# Fitting a nanobody to RsfS

How does a protein grip a surface where carboxylates lie beside aromatic and aliphatic side chains? Covering the oily groups is favorable, but covering a charge costs energy unless a polar partner replaces the lost water. This is the problem posed by our site on RsfS, the bacterial ribosomal silencing factor.

Target sequence: MTQPILKKELQTDLVRLLADHKAKNITVLNVSQLTDITDHLIICTGNSNRHVKTLAQYLITAAKAKNMTIYGLEGEKEGEWILIDLVDVVVHIMLPQEREFYNLEKLWGTVNKT

Starting nanobody: QVQLVQSGGGLVQAGGSLRLSCAASVRLVYIEYMGWYRQAPGKQRELVADILVSGSITYADSGKGRFTISRDNAKNTVYLQMNRLKPEDTAVYYCHAKHPMDRAGPAWGQGTQVTVSS

Computed backbone of the complex, before any changes:
Amino acid sequence: MTQPILKKELQTDLVRLLADHKAKNITVLNVSQLTDITDHLIICTGNSNRHVKTLAQYLITAAKAKNMTIYGLEGEKEGEWILIDLVDVVVHIMLPQEREFYNLEKLWGTVNKT
Amino acid sequence: QVQLVQSGGGLVQAGGSLRLSCAASVRLVYIEYMGWYRQAPGKQRELVADILVSGSITYADSGKGRFTISRDNAKNTVYLQMNRLKPEDTAVYYCHAKHPMDRAGPAWGQGTQVTVSS
Repeated sequence: MTQPILKKELQTDLVRLLADHKAKNITVLNVSQLTDITDHLIICTGNSNRHVKTLAQYLITAAKAKNMTIYGLEGEKEGEWILIDLVDVVVHIMLPQEREFYNLEKLWGTVNKT
Repeated sequence: QVQLVQSGGGLVQAGGSLRLSCAASVRLVYIEYMGWYRQAPGKQRELVADILVSGSITYADSGKGRFTISRDNAKNTVYLQMNRLKPEDTAVYYCHAKHPMDRAGPAWGQGTQVTVSS
């Protein structure tokens, strides 16, 4: 028997998983009021290419164990910046230099002004 | 790299309307911004309209009030509705999209001709 996962519960579980595996600077953005394309972004930092890949693998394994669809996965080969699309949540796992160079928080925050 | 497929151009009389379409190979949530430039013969390519992933929209002055950019996230497609077309709108229209993980710059569609006869 499969029960739907509440959106708030999913991103909370994923944040805990990332924190348990030593992801840094974990930020959650609620974008559900800005777009219908997804509800939450999770943005975090891994300390090396290997760590970024390992964090991604933990998320992928957890999503599969929950019988969730992984809609998209990009950047896994390089491990500099990995995008994991879980439909209602999109996760970005980035090296520090990628995180500094590209400011996803600012991109999504700029629409708060009219 | 994101692939962009354009459609919807053609020949139209002045005062008419056209809708341009641009389909992306990935979900639009992956795309920082997407929209259109145009290039008339002998002129530089100029912005027409952009839409950010957040939904924020920018219009160039030349089409403001006549052109509307929109998107259908289910189809990974962005549209440019062009109304009250003028002969000076005649140009090749290029879709562009920026995937932030691609440092080479934005991807470009193949271009579509819009011709507005007087």

All structures and binding effects here are model predictions, so experiments might show something different. Numbering runs sequentially along each chain and follows no antibody scheme.

Every change is in the binder. Each variant is compared with the parent, the best design so far, and its changes carry forward only if it improves on that parent.

## Met101 to Phe, Arg103 to Gln

Q: Sort Met101 to Phe with Arg103 to Gln into one of three bins: stronger binder, weaker binder, or no change.

A: A much weaker binder, by prediction. In the parent's CDR3, Met101 rests against target Glu74, Trp81 and Leu83, while Arg103 forms a salt bridge with target Glu98. Glutamine cannot supply that charge, but the variant has no reliable bound structure to show what fails.

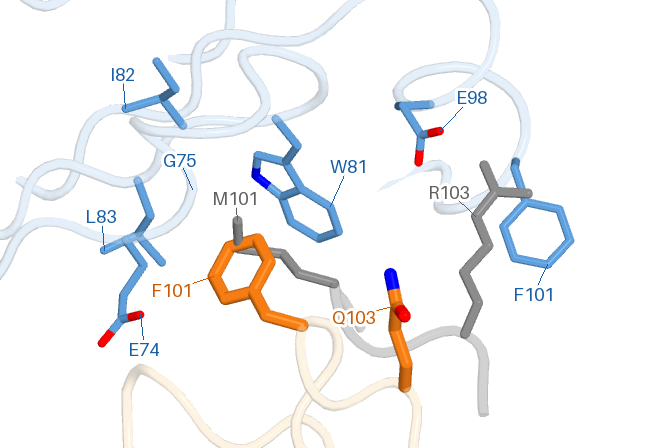
Met101 to Phe and Arg103 to Gln near target Trp81, Leu83 and Glu98, with old side chains gray, new ones orange and target residues blue. Here and below, any dashes link polar atoms that lie close in one sampled model; the text follows the consensus of the predictions, so the two can differ.

## Tyr30 to Arg, Glu32 to Lys

Q: Tell me what Tyr30 to Arg with Glu32 to Lys does to affinity.

A: It sharply lowers predicted affinity. In CDR1, Tyr30 covers target Glu74 and Leu83 and hydrogen-bonds to Asp85; binder Glu32 hydrogen-bonds to target Tyr102. The new residues cannot be placed confidently, and positive charge alone seems a poor substitute for those contacts.

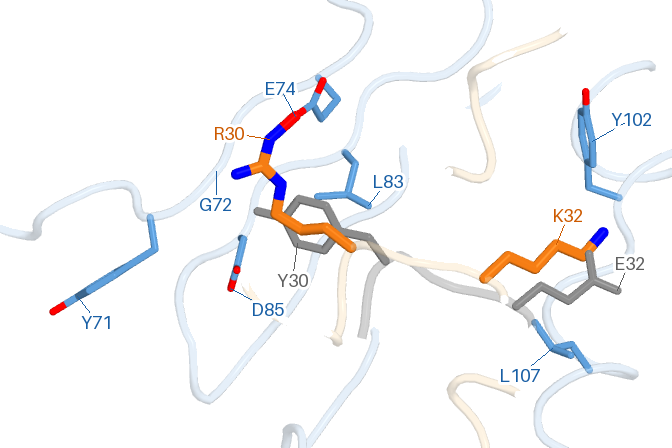
Tyr30 to Arg and Glu32 to Lys near target Glu74, Asp85 and Tyr102.

## Arg27 to Ile, Val29 to Met

Q: What happens to binding with Arg27 to Ile and Val29 to Met?

A: It is predicted to go far down. In CDR1, Arg27 pairs with target Asp85, lies against Tyr71 and hydrogen-bonds to the Ile37 backbone; binder Val29 touches target Ile37 and Val90. The new arrangement is uncertain, but isoleucine can make neither of arginine's polar contacts.

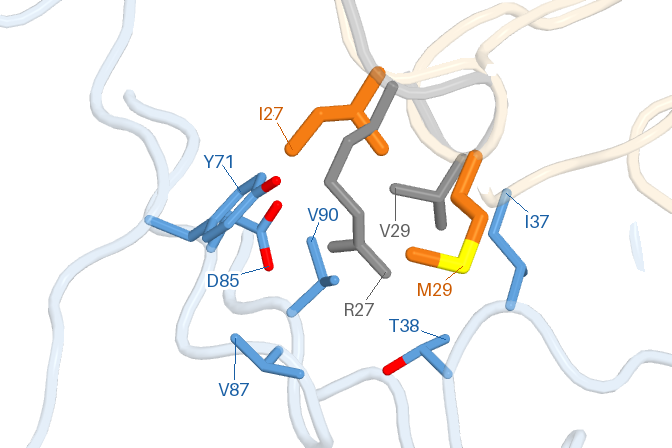
Arg27 to Ile and Val29 to Met, overlaid on the parent's pose, near target Ile37, Asp85 and Val90.

## Leu28 to Met, Glu32 to Tyr

Q: Is binding lower or higher after Leu28 to Met and Glu32 to Tyr?

A: Lower, as modelled. Leu28 in CDR1 only grazes target Ile37, whereas Glu32 sits against target Tyr102 and Leu107. A ring may fit poorly there, though no dependable pose confirms it.

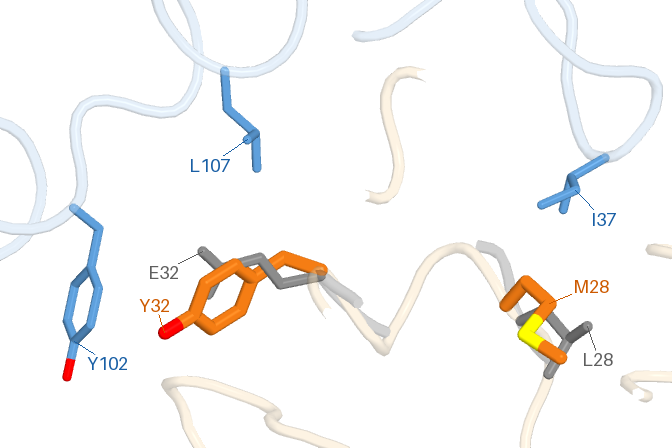
Leu28 to Met and Glu32 to Tyr near target Ile37, Tyr102 and Leu107.

## Leu28 to Tyr, Tyr30 to Asp

Q: After Leu28 to Tyr and Tyr30 to Asp, how well does this nanobody bind?

A: Far less well, the prediction says, and its placement is unclear. Aspartate removes the ring covering target Leu83 and may be repelled by target Glu74 and Asp85.

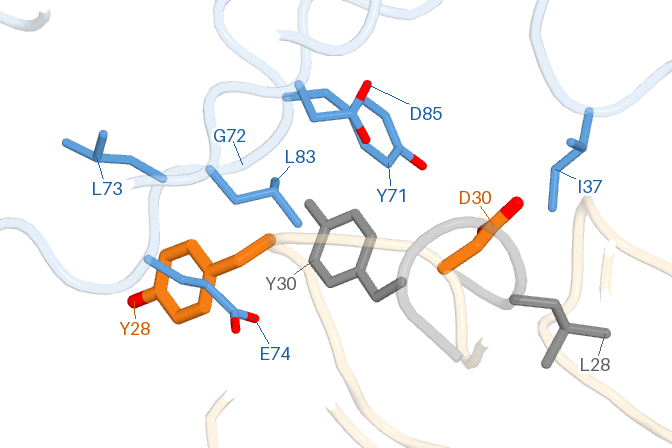
Leu28 to Tyr and Tyr30 to Asp, overlaid on the parent's pose, near target Ile37, Glu74 and Asp85.

## Leu28 to Tyr, Pro100 to Ala

Q: Is binding gained or reduced with Leu28 to Tyr and Pro100 to Ala?

A: Greatly reduced in the model, which finds no convincing complex. Pro100 in CDR3 nestles against target Trp81 and Tyr102. Alanine offers less surface, although the binder's new tyrosine could also be responsible.

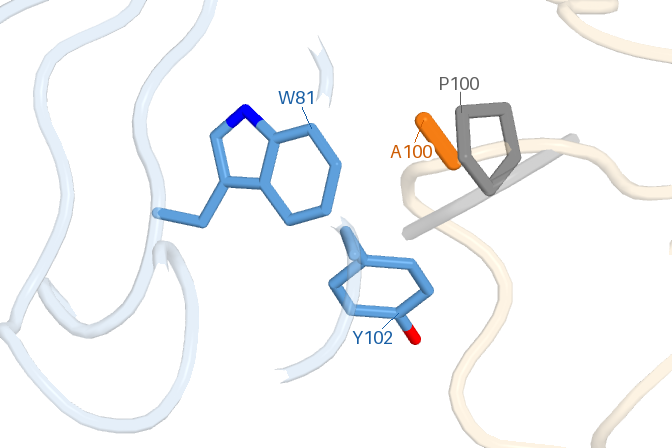
Pro100 to Ala near target Trp81 and Tyr102.

## Tyr30 to Trp, Ser54 to Lys

Q: Where does Tyr30 to Trp with Ser54 to Lys belong: stronger, weaker, or no change?

A: Predicted to be much weaker. Tryptophan lacks the hydroxyl that Tyr30 offers target Asp85, and lysine brings a long, charged chain to CDR2, where Ser54 touches target Trp108. With the pose unsettled, either could matter.

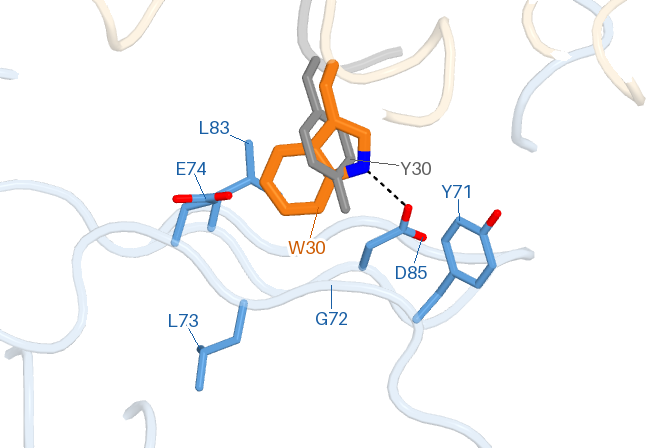
Tyr30 to Trp near target Glu74, Leu83 and Asp85.

## Val29 to Ile, Ser56 to His

Q: Tell me what Val29 to Ile with Ser56 to His does to affinity.

A: It leaves predicted affinity about unchanged, so the parent stays. Residue 29 trades target Ile37 and Val90 for Thr38 and Trp108, perhaps an even exchange. Residue 56 in CDR2 makes no lasting contact in either form.

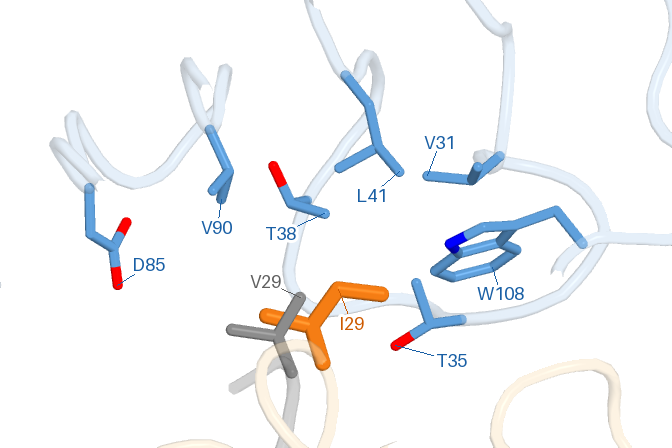
Val29 to Ile near target Thr38, Val90 and Trp108.

## Leu28 to Gln, Ser54 to Val

Q: What happens to binding with Leu28 to Gln and Ser54 to Val?

A: It is expected to go down. Glutamine puts a polar group near target Ile37, and valine removes a hydroxyl beside target Trp108. The variant's contacts are too uncertain to explain the loss.

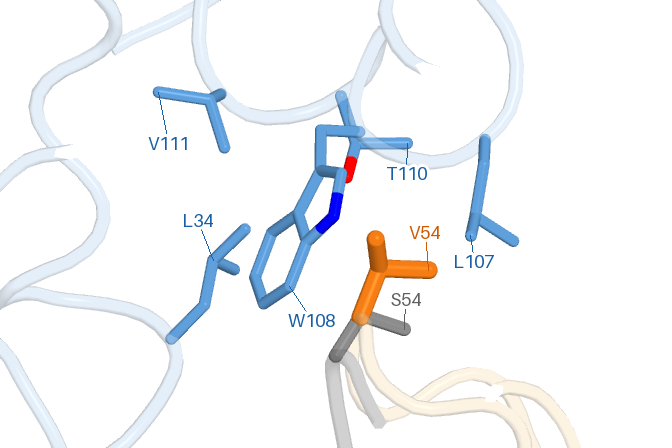
Ser54 to Val near target Leu107 and Trp108.

## Glu32 to Tyr, Pro100 to Gln

Q: Is binding lower or higher after Glu32 to Tyr and Pro100 to Gln?

A: Far lower, as computed. Both original residues touch target Tyr102. No trustworthy pose emerges, but added bulk at 32 and a polar amide at 100 may disturb this largely hydrophobic patch.

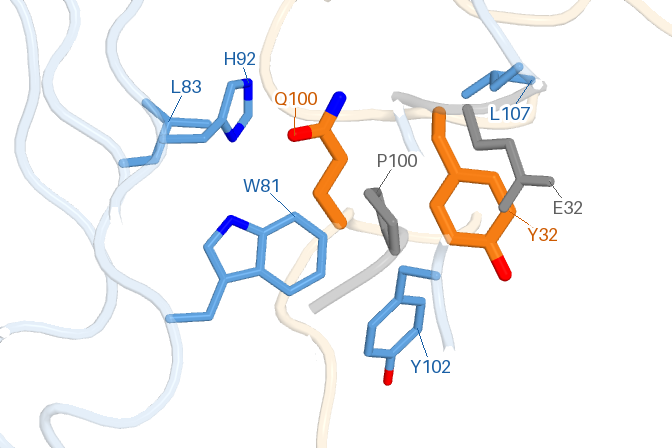
Glu32 to Tyr and Pro100 to Gln near target Trp81, Tyr102 and Leu107.

## Arg27 to Lys, Arg103 to Leu

Q: After Arg27 to Lys and Arg103 to Leu, how well does this nanobody bind?

A: Much less well, by prediction, with no clear docking position. Lysine keeps the charge but may not span target Asp85 and the Ile37 backbone as arginine does. Leucine cannot form the salt bridge with target Glu98.

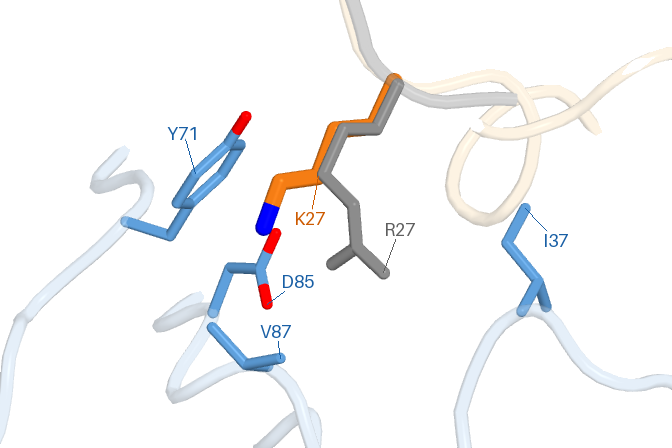
Arg27 to Lys, overlaid on the parent's pose, near target Ile37, Tyr71 and Asp85.

## Ser54 to Asn, Arg103 to Lys

Q: Is binding gained or reduced with Ser54 to Asn and Arg103 to Lys?

A: Gained, in the model, and this variant becomes the parent. Asn54 stays against target Trp108 and adds a hydrogen bond to the Leu107 backbone. Lys103 pairs with target Glu80 as well as Glu98, while binder Val29 shifts from target Val90 to Trp108. Either new polar contact could explain the gain.

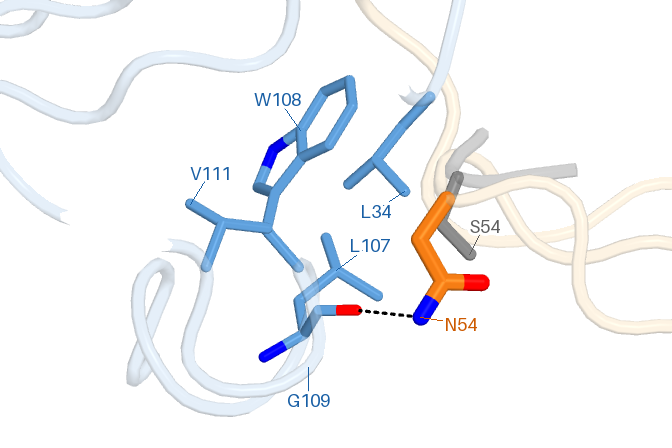
Ser54 to Asn near target Leu107 and Trp108.

## Leu52 to Ile, Pro100 to Ile

Q: Sort Leu52 to Ile with Pro100 to Ile: stronger binder, weaker binder, or no change.

A: A stronger binder, as predicted, so both changes join the parent. Residue 100 keeps target Trp81 and exchanges Tyr102 for Leu104 and Leu107, plausibly burying more oily surface. Residue 52 in CDR2, previously without a steady partner, just brushes target Leu107, and binder Val29 regains target Val90. Neither change is tested alone.

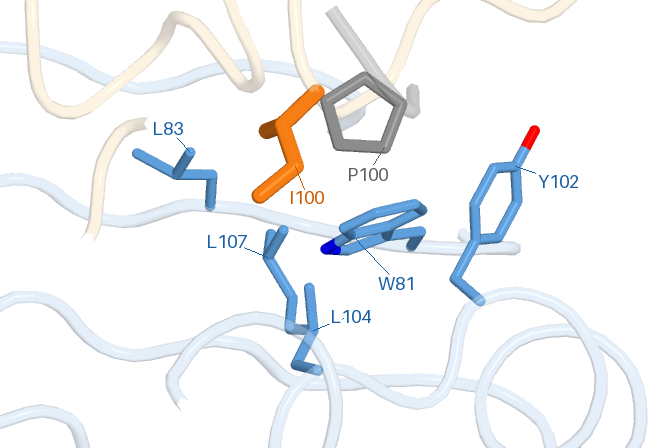
Pro100 to Ile near target Trp81, Leu104 and Leu107.

## Met101 to Trp, Lys103 to Trp

Q: Tell me what Met101 to Trp with Lys103 to Trp does to affinity.

A: It lowers computed affinity steeply and leaves the pose in doubt. In this parent, Lys103 pairs with target Glu98 and leans on Tyr102. Tryptophan forfeits that charge, and at 101 may be too bulky beside target Trp81 and Leu83.

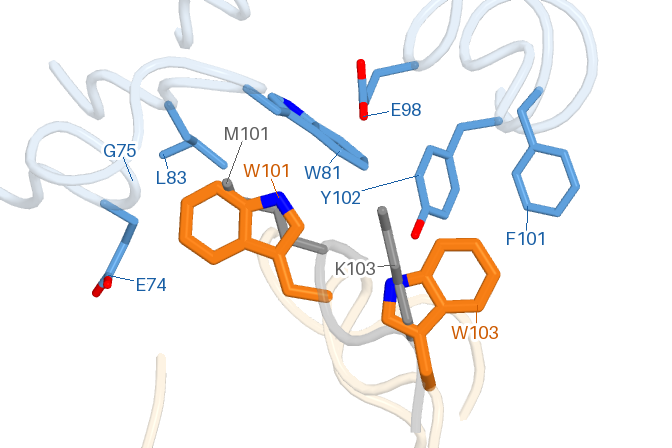
Met101 to Trp and Lys103 to Trp near target Trp81, Leu83 and Glu98.

## Leu28 to Phe, Met101 to Ser

Q: What happens to binding with Leu28 to Phe and Met101 to Ser?

A: Predicted binding falls a long way. Phe28 makes fuller contact with target Ile37, but Ser101 keeps only target Trp81, losing Glu74 and Leu83. Serine seems too short to replace methionine.

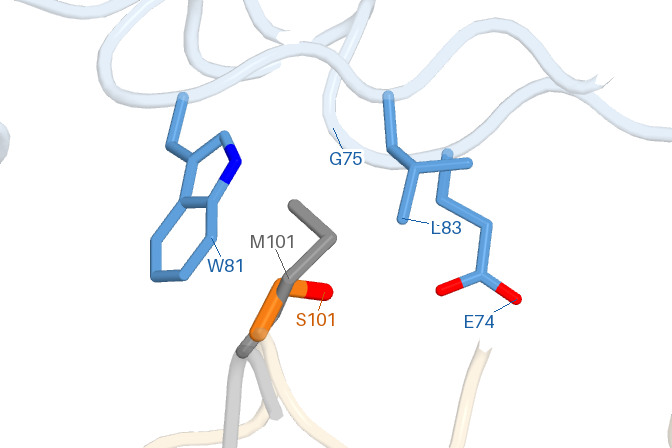
Met101 to Ser near target Glu74, Trp81 and Leu83.

## Arg27 to Trp, Val53 to Ala

Q: Is binding lower or higher after Arg27 to Trp and Val53 to Ala?

A: Much lower, as modelled, with no secure placement. Tryptophan cannot form the salt bridge to target Asp85, and alanine trims the CDR2 side chain that rests on target Leu107 and Trp108.

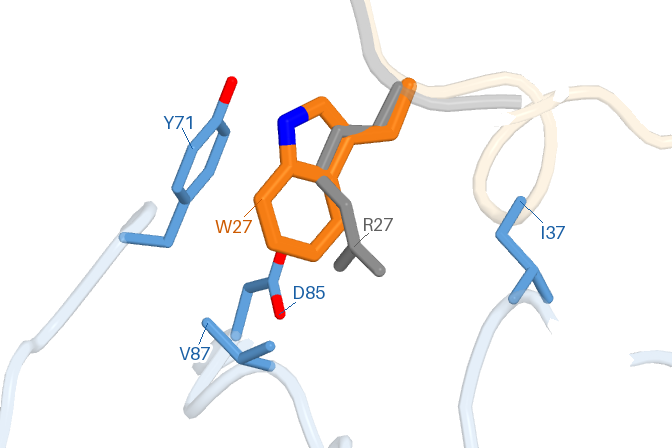
Arg27 to Trp, overlaid on the parent's pose, near target Tyr71 and Asp85.

## Val53 to Ile, Met101 to Ser

Q: After Val53 to Ile and Met101 to Ser, how well does this nanobody bind?

A: It is expected to bind far less well. Its contacts are unresolved, but Ser101 now accompanies large losses with different partners, suggesting that methionine's reach across target Glu74 and Leu83 matters.

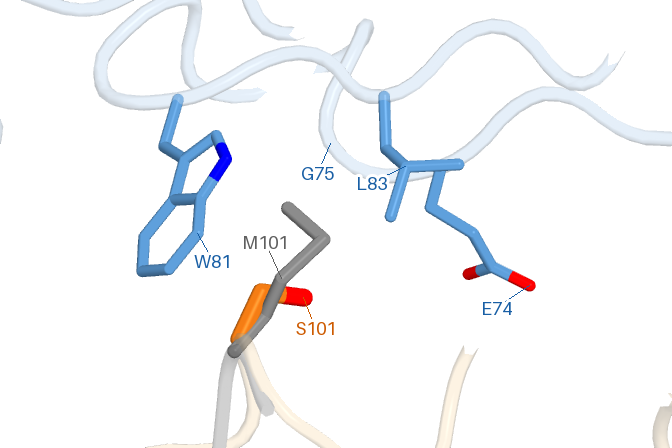
Met101 to Ser beside target Glu74, Trp81 and Leu83.

## Glu32 to Leu, Val53 to Leu

Q: Is binding gained or reduced with Glu32 to Leu and Val53 to Leu?

A: Greatly reduced, by prediction. Glu32 in this parent touches only target Leu107, as does Leu32. Leu53 keeps target Trp108, but it and binder Ile100 both lose Leu107, which binder Asn54 now lies against. Binder Val29 also loses target Val90. The leucines may unsettle the surrounding fit.

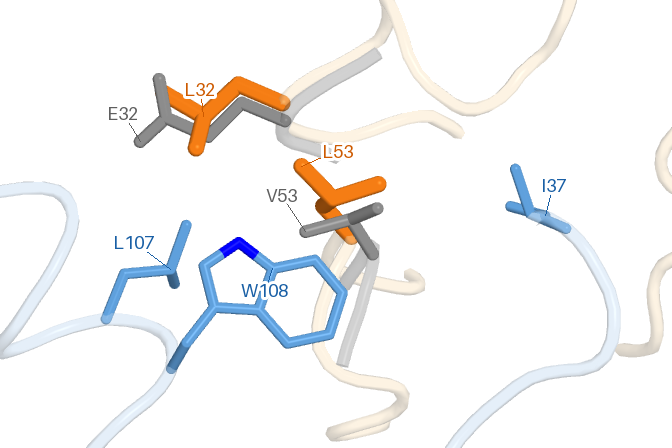
Glu32 to Leu and Val53 to Leu near target Leu107 and Trp108.

## Val29 to Phe, Asn54 to Ile

Q: Which bin takes Val29 to Phe with Asn54 to Ile: stronger, weaker, or no change?

A: Much weaker, as computed. Phe29 adds contacts with target Thr35, Leu41 and Trp108, and Ile54 adds target Val111. Yet the hydrogen bond to the target's Leu107 backbone disappears, and binder Ile100 loses target Leu104 and Leu107. Extra bulk in one place may lift the binder away in another.

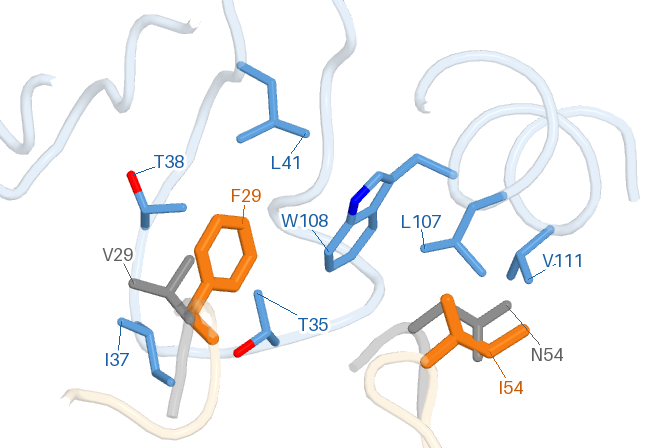
Val29 to Phe and Asn54 to Ile near target Leu41, Leu107, Trp108 and Val111.

## What RsfS asks of a binder

The best design carries Leu52 to Ile, Ser54 to Asn, Pro100 to Ile and Arg103 to Lys. It is predicted to bind far better than the start, with moderate confidence in its interface.

Final sequence: QVQLVQSGGGLVQAGGSLRLSCAASVRLVYIEYMGWYRQAPGKQRELVADIIVNGSITYADSGKGRFTISRDNAKNTVYLQMNRLKPEDTAVYYCHAKHIMDKAGPAWGQGTQVTVSS

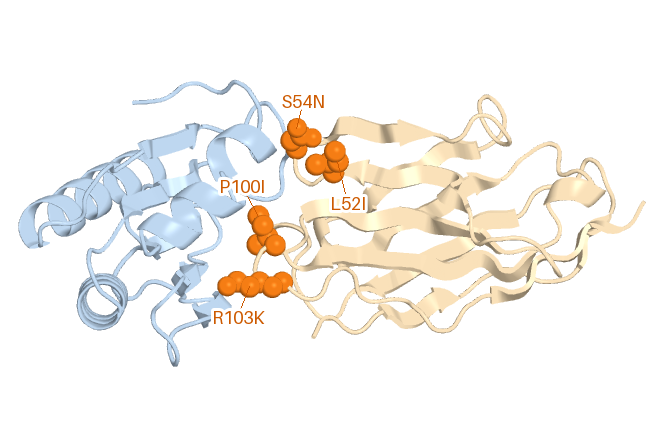
The final complex, with the target pale blue, the binder pale orange and side chains that differ from the start as orange spheres.

The predictions favor a polar partner for each acid in the interface. Binder Arg27 and Tyr30 meet target Asp85, binder His99 meets target Glu74, and a positive residue at binder position 103 meets target Glu98. The binder's framework Asn73 hydrogen-bonds to target Asp36, though it and His99 are never varied.

On the oily surface, they favor aliphatic side chains of moderate size: valine or isoleucine at binder position 29, Val53 against target Leu107 and Trp108, and Ile100 and Met101 around target Trp81. At position 54 they favor an amide that reaches the target's backbone.

Since the changes come in pairs, lessons about single positions remain inferences. Still, the predictions argue against replacing binder Arg27, Tyr30 or Glu32, removing the charge at 103, shrinking Met101, or putting large rings at 29 and 101.